# Shaping a nanobody against YgiN

A methionine on a helix of YgiN, a quinol monooxygenase from Oryzihumus, meets side chains from both CDR1 and CDR3 of our starting nanobody. Beside it runs a proline-rich loop with exposed backbone. The structures and outcomes here are computed, so treat them as plausible predictions that no experiment has checked.

Target sequence: MTVLVEMDMPMPRELIEALGDKMGVHTKAPEGLVSHVLSETGEGCHVMDIWDSPEMFERFRDSELVPQMMSFLQERGMTPPEHLPDPKYTPVYDLVRGS

Starting nanobody: QVQLQESGGGLVQAGGSLRLSCAASGNINSNSLMGWYRQAPGKEREFVAGINYGGSTTYADSVKGRFTISRDNAKNTVYLQMNSLKPEDTAVYYCAVITVRPGRQVRFKQYWGQGTQVTVSS

The predicted pose of the binder on its target:
């Protein structure tokens, strides 16, 4: 079931973008990713993705994102947070892409 | 649960070398990071070197070219070879392991050793 996946990232935009560059996500989108939107809030960033299923997002998260984030943080001498932000899943019943 | 046992600290003259070891017991998975931090008297704990399961390494600028981190995944052990030691390297060195607990909510757990004293005399 196609889902909207939302997460509030209490991290600077610069850091999130650098992780995305390391992972090459703008060169090859992960399987199951329909769209990726990153916006900046006053306290960090808001991620709003559309995925073919929660399972496909979680597979990507566990097999690609987490290992790459761990390596990325180690490279910068940073420690990971206690946990990742909780994803919020909302069913998508209609999706229209503009031209 | 992970337990860490450090060894190899001691007193050494400037320009000398030491090799630290840290053996981890418990469940270490392929997403784990192992590393070394240090804390000098009156200073905050700082990152020294880290290594992921696949062997990719990272060093603080202050130790690049002098220190080498390595790990033996079969023994769950991380090593820090410290060469060309300076008095500024004097600190308690802590082994650290960061593990990942998968699930709906991904969690990280950080484990620390008891620390081992390294003293570099001039």
């Amino acid at each position: 079931m196609t889902v909207l996946v939302e997460m509030d990232m209490p991290m600077p935009r610069e850091l999130i973008e650098a992780l995305g560059d390391k992972m090459g996500v703008h060169t090859k989108a992960p399987e199951g990713l329909v769209s990726h939107v990153l916006s900046e809030t006053g306290e960090g960033c808001h991620v709003m993705d559309i995925w073919d299923s929660p399972e496909m997002f979680e597979r990507f998260r566990d097999s690609e994102l987490v290992p790459q984030m761990m390596s990325f943080l180690q490279e910068r001498g940073m420690t990971p947070p206690e946990h990742l932000p909780d994803p919020k899943y909302t069913p998508v019943y209609d999706l229209v892409r503009g031209s | 649960q992970v337990q860490l046992q450090e060894s190899g600290g001691g007193l050494v003259q400037a320009g000398g070398s030491l090799r630290l070891s840290c053996a981890a017991s418990g469940n270490i998975n392929s997403n784990s990071l192992m590393g070394w931090y240090r804390q000098a008297p009156g200073k905050e704990r700082e990152f020294v070197a880290g290594i992921n399961y696949g062997g990719s390494t990272t060093y603080a600028d202050s130790v690049k070219g002098r220190f080498t981190i390595s790990r033996d995944n079969a023994k769950n052990t991380v090593y820090l070879q410290m060469n060309s030691l300076k008095p500024e390297d004097t600190a308690v060195y802590y082994c650290a392991v960061i593990t990942v607990r998968p699930g709906r909510q991904v969690r990280f757990k950080q484990y620390w050793g008891q620390g081992t004293q390294v003293t570099v005399s001039s």

Numbering is sequential along each chain, with no antibody scheme. The methionine is target M70, and the site spans helical residues from R61 to E75 and loop residues from T79 to D86. The starting design is our first running best.

## 1. V to A at position 106

This CDR3 edit is expected to reduce affinity. Binder V106 rests against target R61, V66 and L84 and forms a backbone hydrogen bond with L84. With alanine, no reliable pose emerges, perhaps because a lone methyl group cannot fill that space.

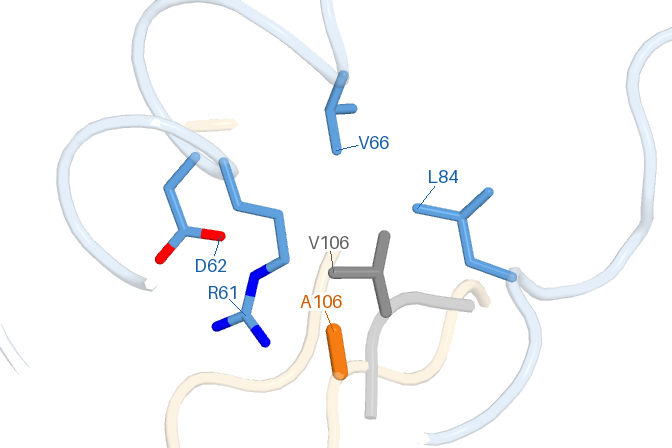
V to A at position 106 near target R61, D62, V66 and L84, with the old side chain gray, the new one orange and target residues blue. Only one of the repeated predictions is pictured each time, with dashes for its possible hydrogen bonds; the text goes by what most predictions agree on, which may be fewer bonds.

## 2. P to L at position 102

The modelled interface improves. The CDR3 proline has no lasting contact, whereas leucine lies against target D62, probably adding buried surface. Elsewhere, binder F47 trades target G77 for E75, and binder T58 gains a hydrogen bond to E75. This mutant becomes the running best.

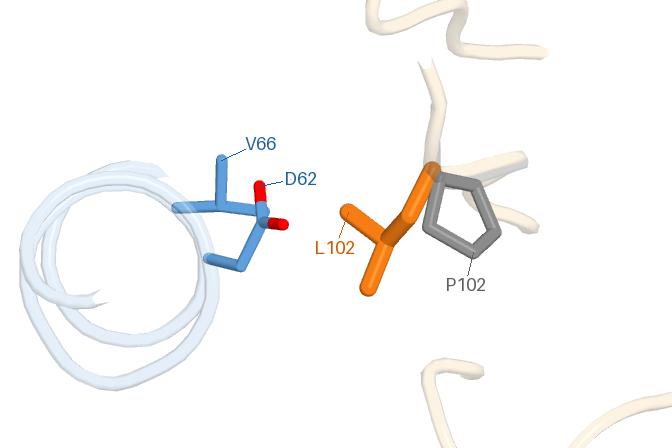
P to L at position 102, with target D62 and V66.

## 3. I to L at position 51, L to Q at position 102

This mutant is less likely to bind, by the model. Either residue at CDR2 position 51 only grazes target Q74. Binder Q102 still touches target D62 and adds a hydrogen bond to its backbone, but binder T58 loses its bond to E75. A new hydrogen bond does not guarantee a net gain.

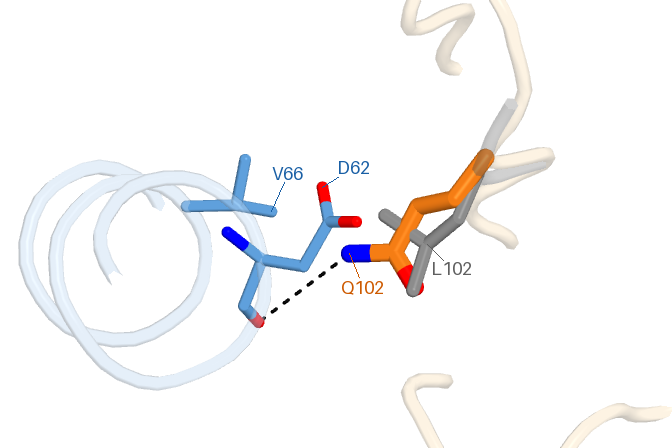
L to Q at position 102, with target D62 and V66.

## 4. I to K at position 98, Q to F at position 105, V to Y at position 106

The modelled interface deteriorates sharply, leaving no dependable pose. Lysine brings charge where binder I98 covered nonpolar target M70 and P80. Phenylalanine cannot reproduce Q105's hydrogen bond to target D86, and tyrosine may crowd the space V106 filled. Any of these could be responsible.

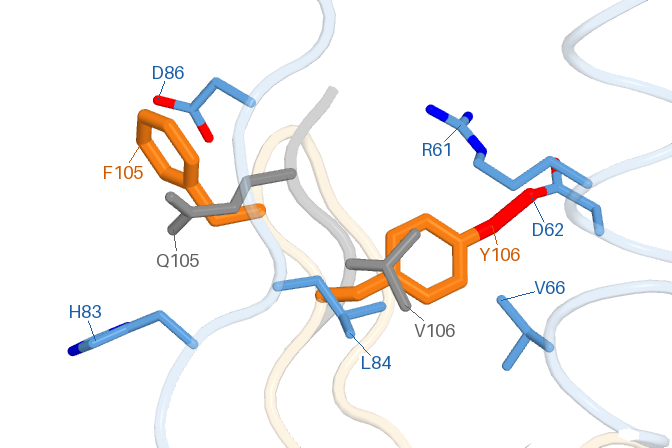
V to Y at position 106 and Q to F at position 105, with target R61, D62, V66, H83, L84 and D86.

## 5. L to H at position 33, I to Y at position 98, F to T at position 108

Together these edits are expected to reduce affinity. Binder H33 keeps target M70 but loses Q74, while Y98 keeps P80 and exchanges M70 for Q74. Binder F108 reached target V66, M69, M70, P80, P81, H83 and L84. Threonine packs only against M70, although it keeps the backbone bond with E82 and hydrogen-bonds to the P81 backbone. Thinner nonpolar packing is a likely cause.

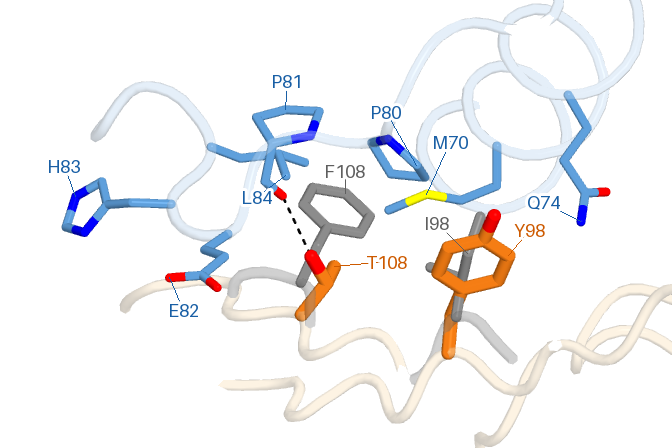
F to T at position 108 and I to Y at position 98, with target M70, Q74, P80, P81, E82, H83 and L84.

## 6. S to P at position 32, F to W at position 108

By the model, binding becomes far less likely. Binder S32 only brushed target M70, while F108 sat between helix and loop, and now the nanobody finds no convincing placement. Tryptophan may be too bulky, or proline may distort CDR1.

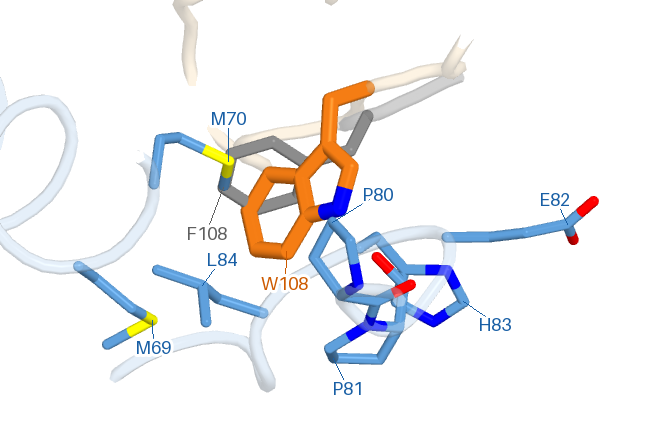
F to W at position 108, with target M69, M70, P80, P81, E82, H83 and L84.

## 7. Q to R at position 105, R to Y at position 107, F to I at position 108

This combination is expected to enhance affinity. Binder R105 stays against target H83 and replaces a hydrogen bond to D86 with a salt bridge. Position 107 remains peripheral. Binder I108 reaches less widely than phenylalanine but retains target M70, P80, P81, L84 and the E82 backbone bond. The charge pair is a plausible contributor, though it is not isolated. All three edits enter the running best.

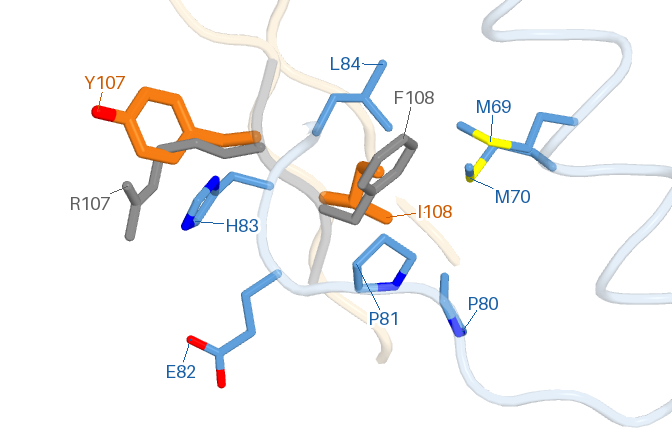
F to I at position 108 and R to Y at position 107, with target M69, M70, P80, P81, E82, H83 and L84.

## 8. L to A at position 102, R to N at position 104, R to V at position 105

A large drop in affinity is predicted, and the pose becomes uncertain. Previously, binder L102 touched target D62, R104 made a backbone hydrogen bond to R61, and R105 paired with D86. Shorter side chains and lost positive charge probably suit these acidic neighbours poorly.

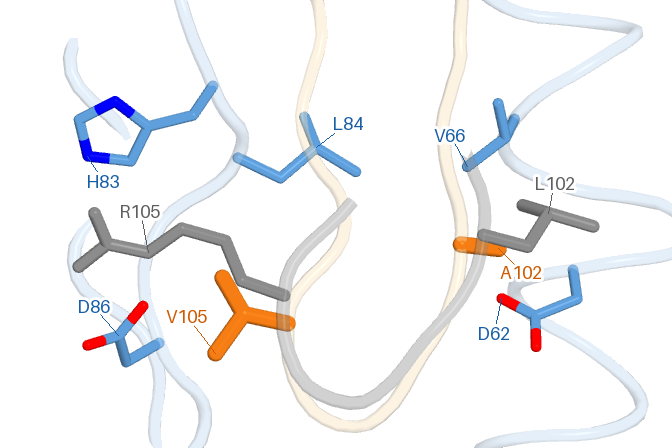
R to V at position 105 and L to A at position 102, with target D62, V66, H83, L84 and D86.

## 9. L to G at position 102

The modelled interface deteriorates badly, with no settled pose. Glycine has no side chain to lay against target D62. Proline lacked that contact too yet supported a pose, so added loop flexibility may also matter.

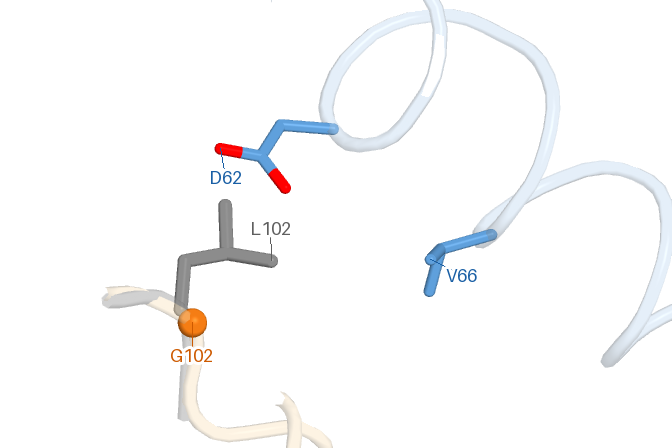
L to G at position 102, with target D62 and V66.

## 10. G to L at position 103

This mutant is much less likely to bind, by the model. Binder G103 makes a backbone hydrogen bond to target R61, whereas leucine holds no consistent contact. The turn may need a backbone shape that glycine adopts more easily.

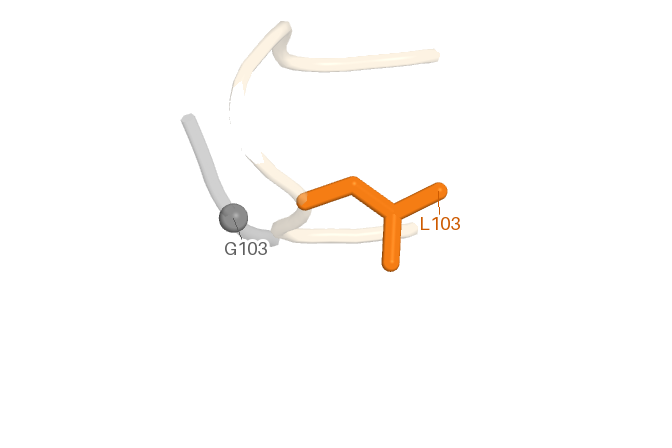
G to L at position 103, with no target residue near enough to draw.

## 11. G to H at position 35

Predicted affinity falls steeply. Both residues at this CDR1 position hardly reach target Q74, but their neighbours rearrange. Binder L33 loses target S71, and F47 leaves Q74 and E75 for G77, while T58 gains a hydrogen bond to Q74. The added bulk may shift how the nanobody sits on the helix.

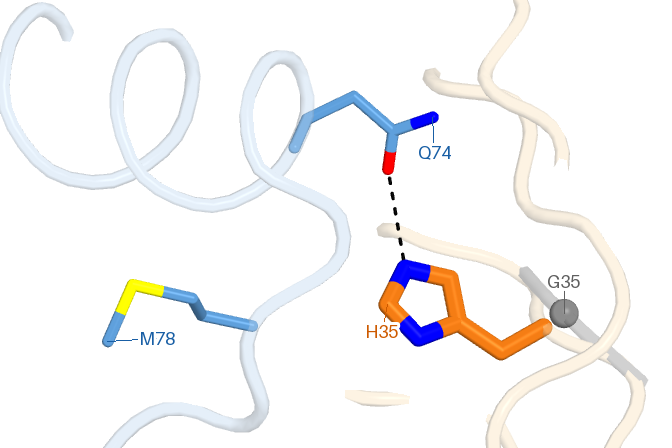
G to H at position 35, with the old binder laid onto the new pose and target Q74 and M78 drawn.

## 12. R to N at position 105, Q to N at position 110

The model rates this mutant far less likely to bind and cannot place it reliably. Binder R105 touched target H83 and paired with D86, while Q110 rested on P80. Asparagine is shorter than both and uncharged, so it may fall short at either place.

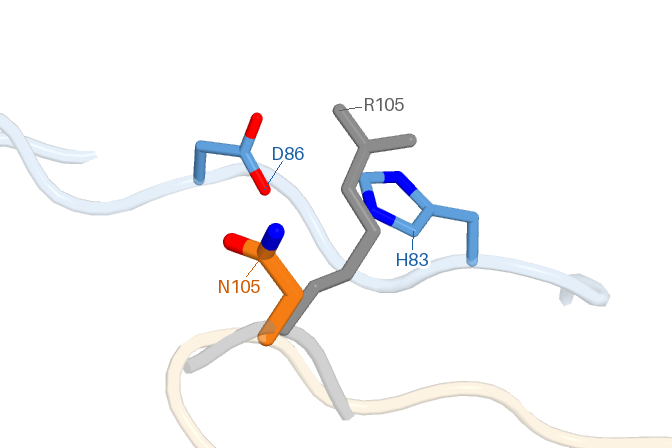
R to N at position 105, with target H83 and D86.

## 13. V to I at position 106

Expected affinity is essentially unchanged. Isoleucine preserves the contacts with target R61, V66 and L84, including the backbone bond. The extra carbon seems to fit without benefit, and the running best keeps valine.

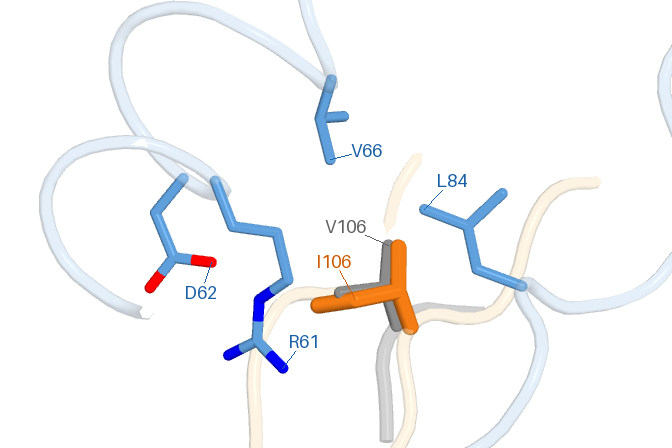
V to I at position 106, with target R61, D62, V66 and L84.

## 14. I to Q at position 108

This edit is expected to reduce affinity greatly, and no trustworthy pose remains. Binder I108 nestles among target M70, P80, P81 and L84. A polar amide there would probably give up water without finding good hydrogen-bond partners.

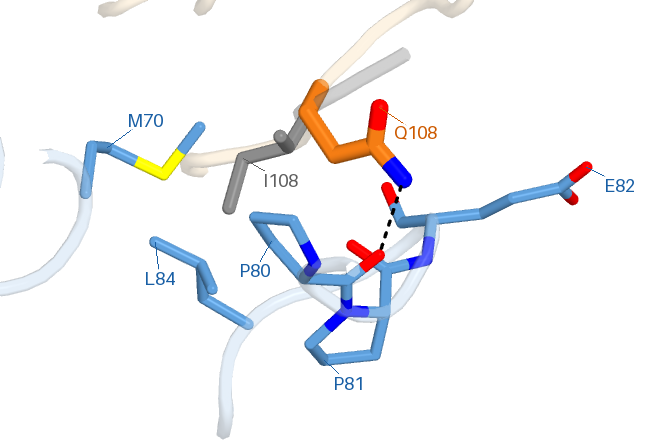
I to Q at position 108, with target M70, P80, P81, E82 and L84.

## 15. M to F at position 34, G to R at position 55

The modelled interface improves greatly. In CDR1, M34 scarcely met target Q74, but F34 makes a backbone hydrogen bond to it. CDR2 position 55 has no stable contact before or after, and binder I108 gains target H83. Phenylalanine may reposition CDR1 from within, though these contacts do not fully explain so large a gain. Both edits join the running best.

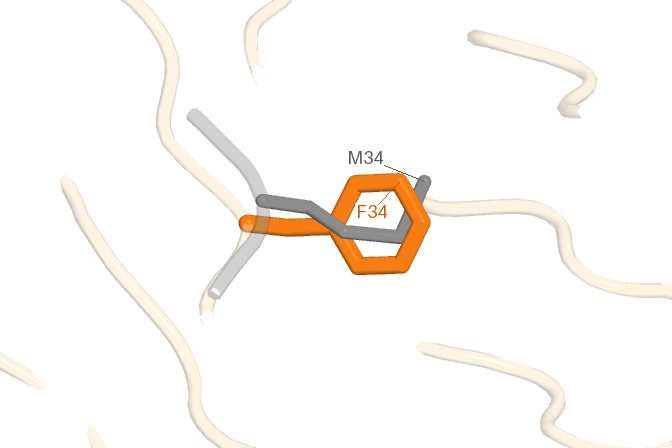
M to F at position 34, with no target residue close enough to show.

## 16. G to A at position 50, I to V at position 108

Binding is less likely, by the model. CDR2 position 50 stays at the fringe of target Q74. Binder V108 keeps target M70, P80 and the E82 backbone bond but loses packing with P81, H83 and L84. Valine may be too small, although the alanine could contribute.

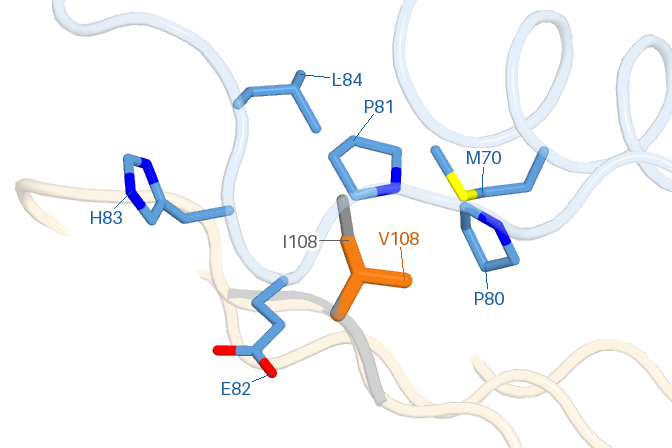
I to V at position 108, with target M70, P80, P81, E82, H83 and L84.

## 17. T to N at position 58, R to F at position 105

The modelled interface deteriorates markedly. Binder N58 keeps threonine's contact with target E75 and adds a hydrogen bond. Binder F105 touches target D86 but forms no salt bridge, and both it and I108 lose H83. The missing charge pair is a likely cause, though the edits are not separated.

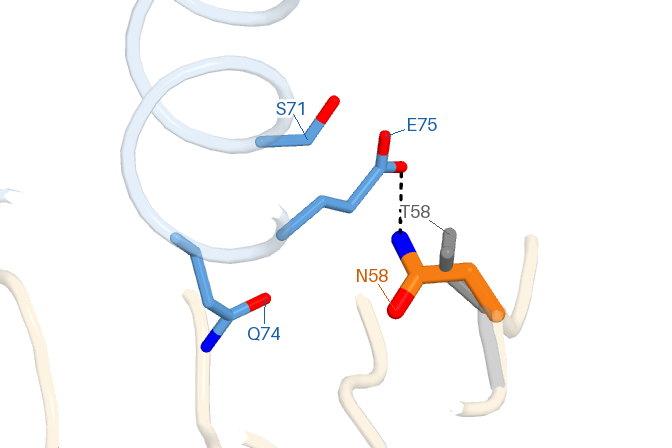
T to N at position 58, with target S71, Q74 and E75.

## What this target wants

Mutant 15 is the best overall, with a confidently modelled interface and far better predicted binding than the start. It carries the new residues F34, R55, L102, R105, Y107 and I108.

Final nanobody: QVQLQESGGGLVQAGGSLRLSCAASGNINSNSLFGWYRQAPGKEREFVAGINYGRSTTYADSVKGRFTISRDNAKNTVYLQMNSLKPEDTAVYYCAVITVRLGRRVYIKQYWGQGTQVTVSS

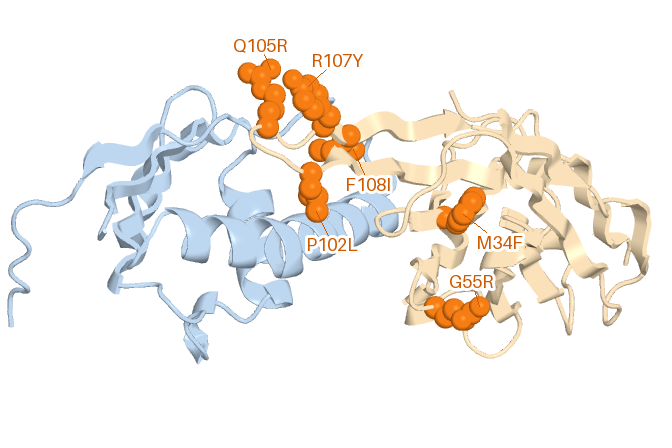
The final complex, with the target pale blue, the binder pale orange and side chains that differ from the start as orange spheres.

The predictions favor a nonpolar CDR3 core: isoleucine or phenylalanine at binder position 108 against target M70, P80 and L84, and valine or isoleucine at 106 against V66 and L84. Both positions also bond to the target loop's backbone, while binder I98 covers M70 and P80.

Around this core, they favor leucine at 102 against target D62, glycine at 103 for the backbone bond to R61, and arginine at 105 opposite D86. Binder L33, F34, F47 and T58 hold the helix around Q74 and E75. The benefit of F34 is seen only together with R55.

The predictions argue against glutamine at 108, alanine at 106, glycine at 102, and bulk in place of G35 or G103. Smaller residues at 108 and loss of R105 also look unfavorable, although those changes appear only alongside other edits.